Q: A tryptophan sits on a helix of an acyl-CoA thioesterase from Nonomuraea, with acidic residues to one side and a phenylalanine to the other. How does a 94-residue minibinder meet that surface?

The target is: MVRFADIDSQGHVNNVRFLDYLEDARWGMLHVDPFKAGEVPFKGLVVSRHEIDYRRPLGYRAEPVRVETWVTEIRPVRFTLSYEIRDDEGLYVTAASVLVAYDVEREAPRRLTPDELAYLKRFA

The starting binder is: MSLQEALKSAVESGEDVPASVIEELKRSLSGKSAKEIAAYFRAHGFTVPAYRDGPNEVEFLVNLGDEYQFLIEIERDANRAPTDVEVLKKRIPQ

Here is the predicted structure of the unmutated complex.
């Protein structure tokens, strides 16, 4: 998980790289997991906002950290994911992302479908 | 056989996507950015609801109509030349 290319001049994971770790987690949760489970797929989504708190520096290491992700808010056209990046020694990052349901053809927000809402509620 | 027909046929038979189709994908996708690959799939009749441009691979969710979905994982070298392509396939629940 942590790569040498992620490391800044002080030996710690570059702050911008944590956005990649969040994206990996939500890609799994929102797209890969439902695909493998045979669930109805999510339609278009876009990220409108990230909030990230860097609580503890994460140094280079061979062992992965855990990214834990859950749903903290669901609205008719958007929802919020919350994240923690941690291991047994501590909590390195807390974060949240607001995702907006998006109609690619109309280039506009759309309502979350009943299937999407049901899926998200399982992680609330 | 078109890419659409080959992927549809793999879902319907339950068999792996033929190696010849995988090799053609490798050739057709070589050197393309993730955005260009998404455009390639759209030009071939798929919709692309999501994709991910990772450091060592790119991944695409592509739909054929409202009946079939594929997760296409493409590992690439530093020159964007595909070294491996994996296609996972499912019918979309109705």

A: All structures and binding effects here are computed predictions, untested by experiment. The binder lays its sheet against the helix. Its Ala50, Arg52, Glu59 and Leu61 surround the target's Trp27, and Arg52 forms a salt bridge with target Asp24. Binder Leu61, Gln69, Leu71, Leu88 and Lys90 gather around target Phe35.

Q: What happens on changing binder Leu61 to Asp?

A: The design is predicted to bind worse. On the second strand, leucine rests against target Trp27, His31 and Phe35; with aspartate, the binder cannot be placed reliably. A charge probably sits poorly among those rings.

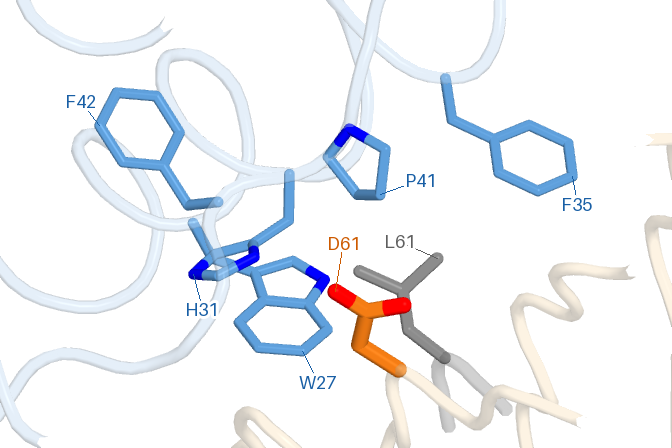
Binder Leu61 to Asp near target Trp27, His31 and Phe35, with the old side chain gray, the new one orange and target residues blue. Dashes in these pictures mark polar contacts in a single prediction; the text follows the consensus of the predictions, so the two can differ.

Q: And binder Lys90 to Ile?

A: That is predicted to impair binding greatly. The fourth-strand lysine lies against target Phe35, while the variant has no dependable placement. The contacts do not reveal why.

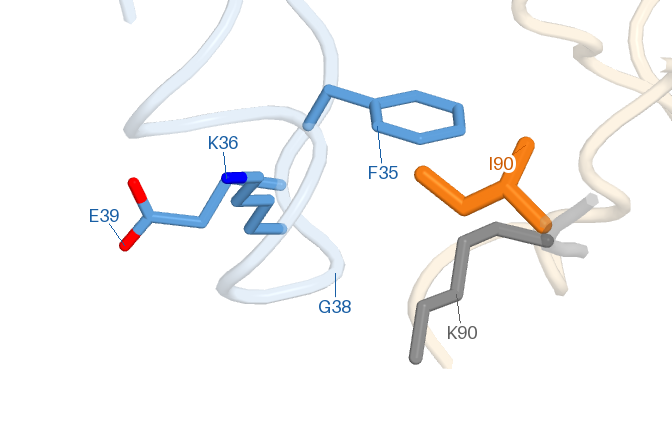
Binder Lys90 to Ile, beside target Phe35, Lys36 and Glu39.

Q: What about binder Lys90 to Pro?

A: It is predicted to be harmful. Proline still meets target Phe35, but binder Pro93 loses target Val40. Proline's restricted backbone may redirect the end of the chain.

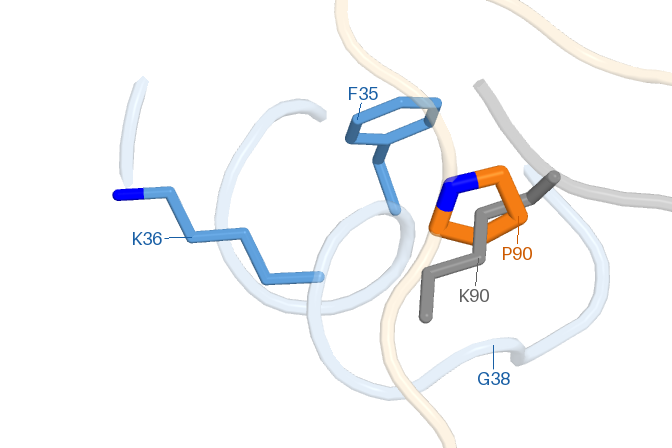
Binder Lys90 to Pro, beside target Phe35, Lys36 and Gly38.

Q: Suppose the binder combines Glu59 to Leu, Leu61 to Ile and Lys90 to Pro?

A: It is predicted to bind much worse, and its position becomes uncertain. Leucine cannot supply Glu59's hydrogen bond to target Trp27, but the proline is already unfavorable alone, so the blame cannot be apportioned.

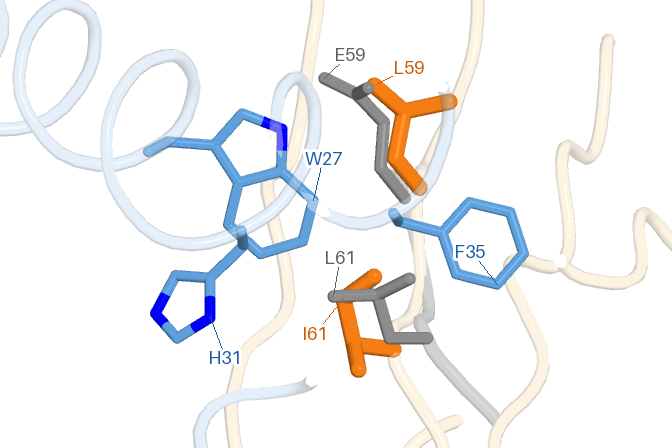
Binder Leu61 to Ile and Glu59 to Leu, with target Trp27, His31 and Phe35.

Q: What does binder Glu59 to Ser do?

A: It is predicted to improve binding greatly, giving the best design so far. This second-strand residue still touches target Trp27, though without the hydrogen bond, and the binder shifts. Its Arg42 gains a salt bridge to target Glu105, and its Pro49 a backbone hydrogen bond to target Gly44. Meanwhile binder Leu61 leaves target Trp27 and His31, and binder Pro93 leaves target Val40. The smaller side chain plausibly allows a better overall fit.

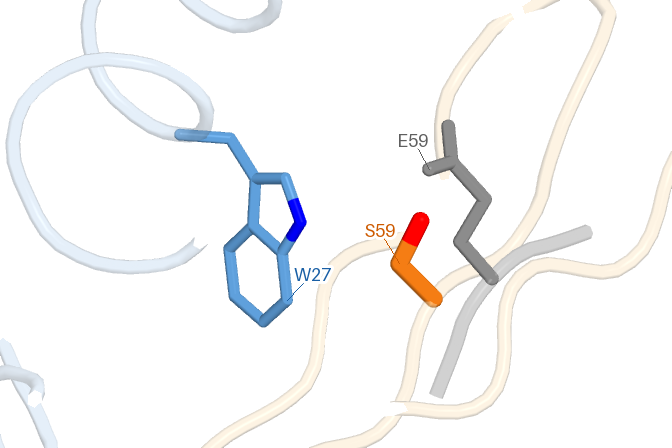
Binder Glu59 to Ser, next to target Trp27.

Q: With Ser59 kept, how about binder Pro18 to Ser, Asn56 to Asp and Lys90 to Gly?

A: Together they are predicted to be helpful, and all carry forward. In a binder loop, Asp56 turns a hydrogen bond with target Arg3 into a salt bridge. Gly90 only grazes target Phe35 and gives up lysine's hydrogen bond to the backbone of target Glu39. Binder Gln69 now bonds to that backbone, and binder Pro93 settles against target Glu39 and Val40. Position 18 has no lasting contact. The charge pairing may contribute, but no substitution is isolated.

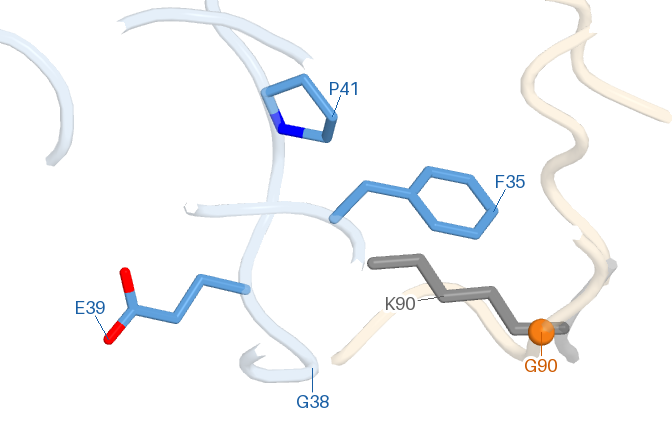
Binder Lys90 to Gly, near target Phe35, Glu39 and Pro41.

Q: What follows from binder Tyr51 to Ala, Ser59 to Glu and Leu88 to Ala?

A: This variant is predicted to bind far worse than the best design so far. Glu59 recovers its hydrogen bond to target Trp27, yet the salt bridge to target Glu105 and backbone bond to target Gly44 disappear. Ala88 keeps target Phe35 but loses Lys36. This resembles a reversal of serine's gains, though any of the substitutions could contribute.

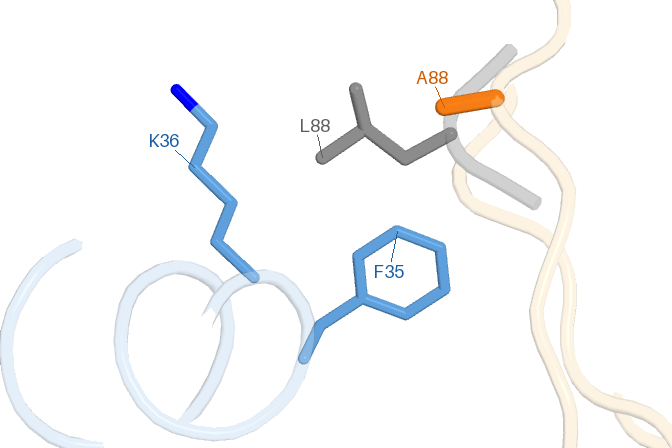
Binder Leu88 to Ala, with target Phe35 and Lys36.

Q: And binder Pro82 to Val?

A: It is predicted to be harmless, with no clear gain, and is not kept. Neither residue at this loop position holds a target contact, although binder Arg42 loses its salt bridge to target Glu105.

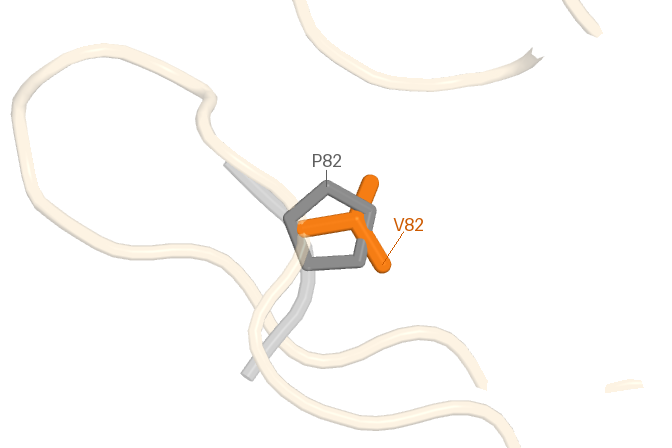
Binder Pro82 to Val, with no target residue near enough to draw.

Q: How does binder Pro49 to Val fare?

A: The variant is predicted to bind better and becomes the best design so far. On the first strand, valine keeps the backbone bond to target Gly44 and adds contact with Lys43. Binder Thr47 and Val48 now reach target Glu105 and Val104, respectively, though binder Gln69 loses its bond to target Glu39. Valine suits strands better than proline, which may help this stretch lie along the target's loops.

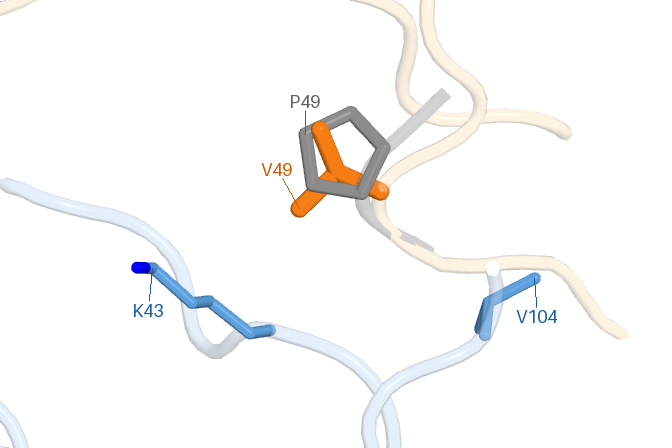
Binder Pro49 to Val, beside target Lys43 and Val104.

Q: From there, what about binder Arg42 to His, Leu61 to Ala and Phe70 to Leu?

A: The set is predicted to be very harmful. His42 loses target Glu105, and Ala61 trades target Phe35 and Pro41 for faint contact with Trp27 and His31. Position 70 only skims target Phe35 either way. The backbone bond to target Gly44 also goes, so several losses could share responsibility.

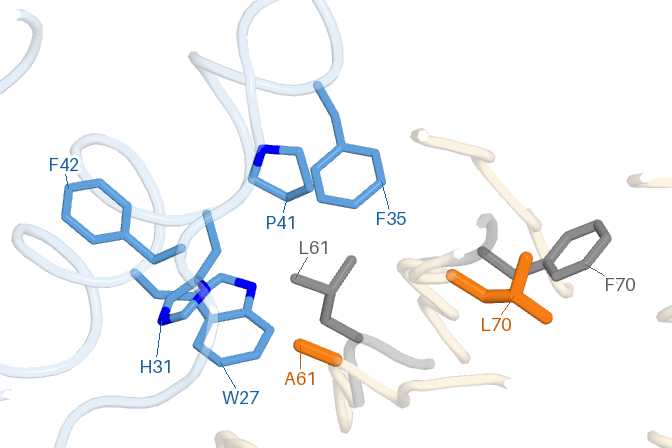
Binder Leu61 to Ala and Phe70 to Leu, near target Trp27, His31, Phe35 and Pro41.

Q: And binder Arg42 to Leu alone?

A: That is predicted to impair binding. From the third helix, arginine pairs with target Glu105. Leucine makes no persistent contact, and binder Val48's backbone bond to that glutamate also disappears. Arginine's reach and charge both seem useful.

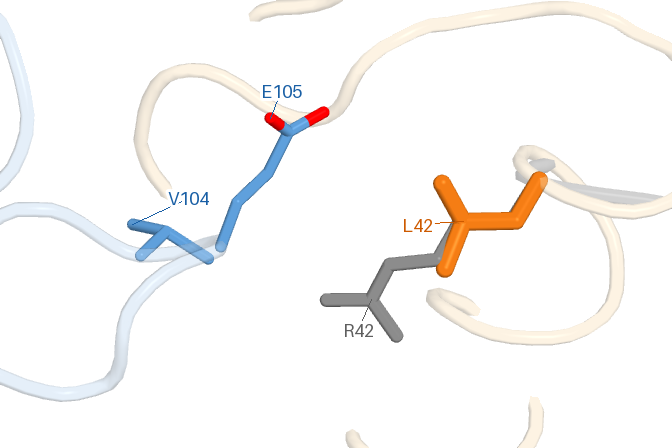
Binder Arg42 to Leu, with target Val104 and Glu105.

Q: What comes of binder Leu71 to Ala?

A: The design is predicted to bind much worse. This third-strand leucine spans target His31, Val32 and Phe35, whereas alanine reaches only Phe35. First-strand contacts with target Lys43 and Val104 also thin out. Leucine's bulk probably helps seat the whole sheet.

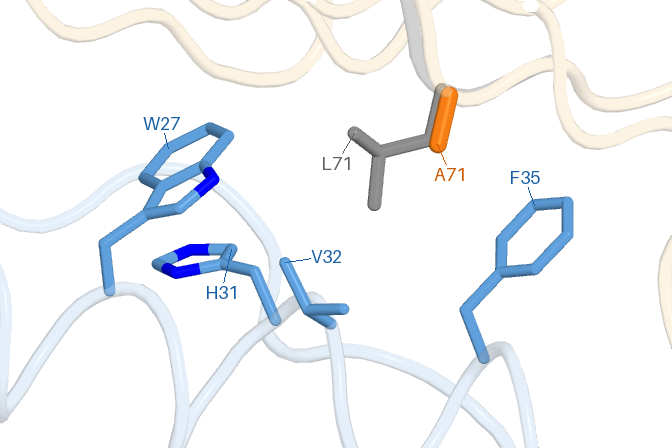
Binder Leu71 to Ala, among target Trp27, His31, Val32 and Phe35.

Q: How about a trial of binder Arg52 to Val, Leu61 to Phe and Pro93 to Val?

A: It is predicted to impair binding severely, leaving no trustworthy arrangement of the complex. Valine cannot replace Arg52's salt bridge to target Asp24. Phenylalanine might crowd Leu61's place beside target Phe35 and Pro41, and Pro93's fit against target Glu39 and Val40 is also at stake. These effects cannot be separated.

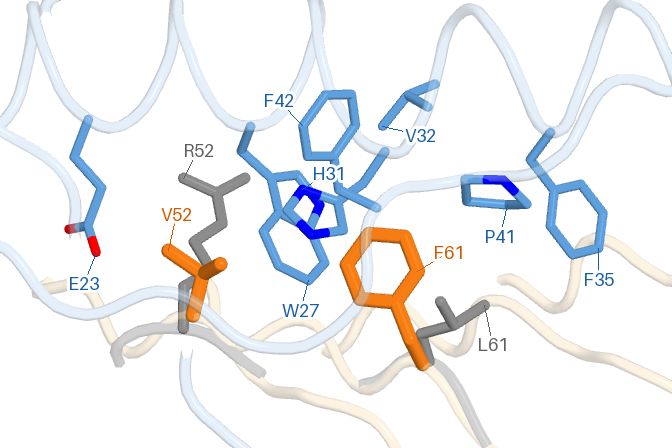
Binder Arg52 to Val and Leu61 to Phe, overlaid on the earlier design's pose, near target Glu23, Trp27 and Phe35.

Q: What does binder Arg52 to Glu do?

A: This substitution is predicted to be very harmful. The first-strand residue still touches target Glu23 and Trp27, but the salt bridge gives way to a negative charge close to target Glu23 and Asp24. Repulsion is the likely cause.

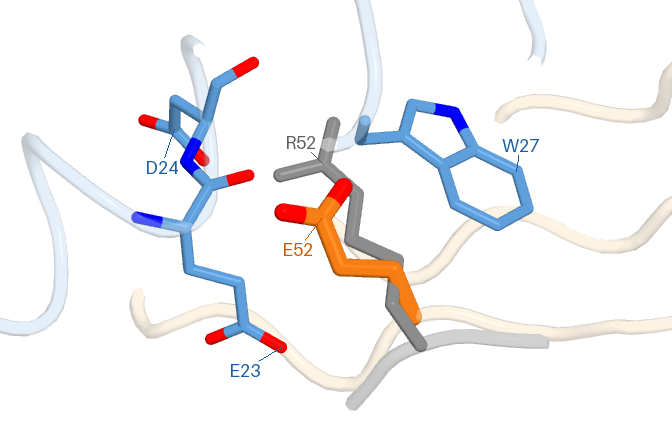
Binder Arg52 to Glu, facing target Glu23, Asp24 and Trp27.

Q: And binder Glu73 to Asp, Gly90 to Lys and Pro93 to Phe?

A: The combination is predicted to bind far worse. Lys90 regains target Phe35 and the Glu39 backbone, but Phe93 loses target Glu39 and Val40, and Asp73 loses a light touch on target Trp27 and Val32. Binder Arg42 also parts from target Glu105. No single cause is established.

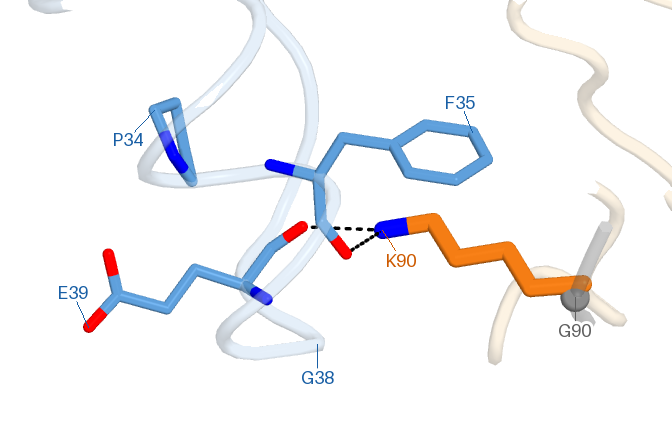
Binder Gly90 to Lys, near target Pro34, Phe35 and Glu39.

Q: What about binder Ala50 to Arg?

A: It is predicted to impair binding greatly. The first-strand alanine nestles against target Trp27 and Lys43; with arginine, no reliable placement emerges. There is probably too little room for a long, charged side chain.

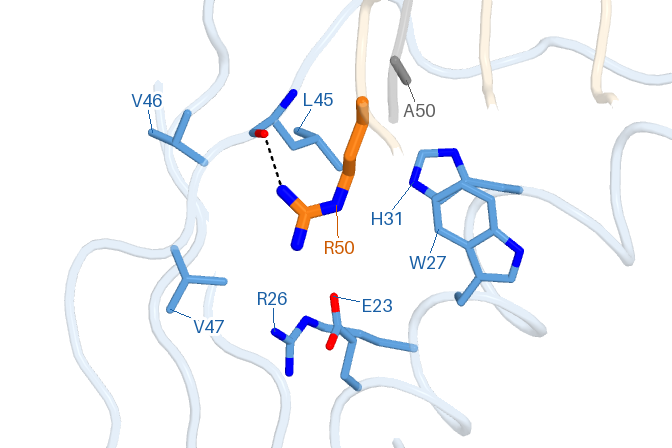
Binder Ala50 to Arg, with target Glu23, Arg26, Trp27 and His31.

Q: Suppose the binder takes Asp53 to Tyr, Phe70 to Glu and Glu73 to Asp?

A: Together these are predicted to be very harmful. Tyr53 loses a marginal contact with target Glu23, as Asp73 does with Trp27 and Val32, while Glu70 still brushes target Phe35. Binder Pro55 leaves target Asp20. Such modest contact changes do not explain so large an effect.

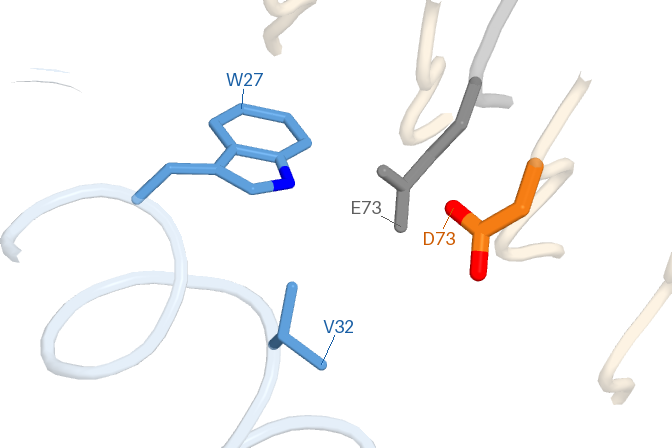
Binder Glu73 to Asp, beside target Trp27 and Val32.

Q: And binder Tyr51 to Phe, Ser59 to Phe and Leu88 to Lys?

A: That design is predicted to bind worse. Phe51 retains target Val104 and Phe59 retains Trp27. Lys88 keeps target Phe35 but loses Lys36, perhaps through charge repulsion. Binder Ala50 loses target Lys43, although binder Arg52 adds a salt bridge to target Glu23. Each substitution's share is unresolved.

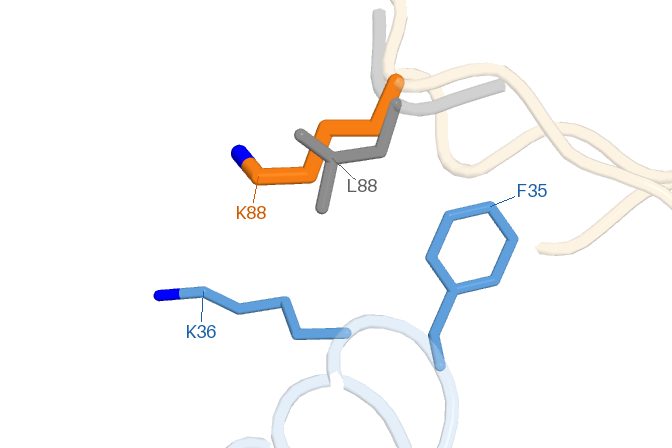
Binder Leu88 to Lys, next to target Phe35 and Lys36.

Q: Which design comes out best overall?

A: The binder carrying Pro18 to Ser, Pro49 to Val, Asn56 to Asp, Glu59 to Ser and Lys90 to Gly. It is predicted to bind far better than the start, with a confidently modelled interface.

Its sequence is: MSLQEALKSAVESGEDVSASVIEELKRSLSGKSAKEIAAYFRAHGFTVVAYRDGPDEVSFLVNLGDEYQFLIEIERDANRAPTDVEVLKGRIPQ

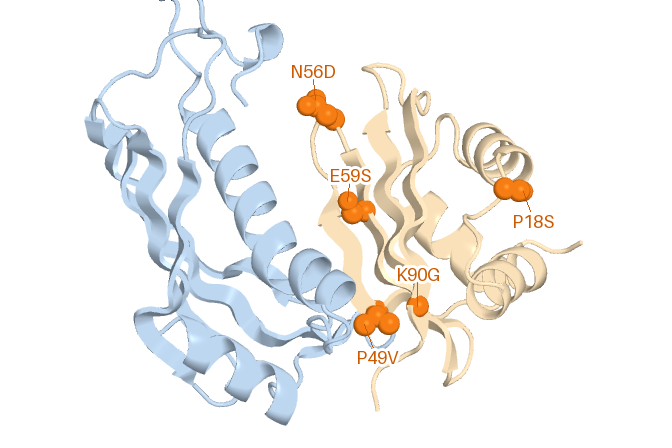
The whole final complex, with the target pale blue, the binder pale orange and side chains differing from the start as orange spheres.

Q: What does this target want from a binder?

A: The predictions favor small binder residues, Ala50 and Ser59, against target Trp27, and larger hydrophobic ones around target Phe35: binder Leu61, Leu71 and, less directly supported, Leu88. They favor a strand-forming valine at binder position 49, with its backbone bonded to target Gly44.

Around that center, they favor complementary charges: binder Arg52 with target Asp24, and binder Arg42 with target Glu105. Binder Asp56 opposite target Arg3, along with binder Gly90 and Pro93, also belongs to the favored design, though these appear only in combined trials.

The predictions argue against acidic residues at binder positions 52 and 61, a long charged side chain at 50, isoleucine or proline at 90, shrinking Leu71 and removing Arg42's charge. They also favor giving up the hydrogen bond from binder position 59 to target Trp27 in exchange for a broader fit along the target's loops.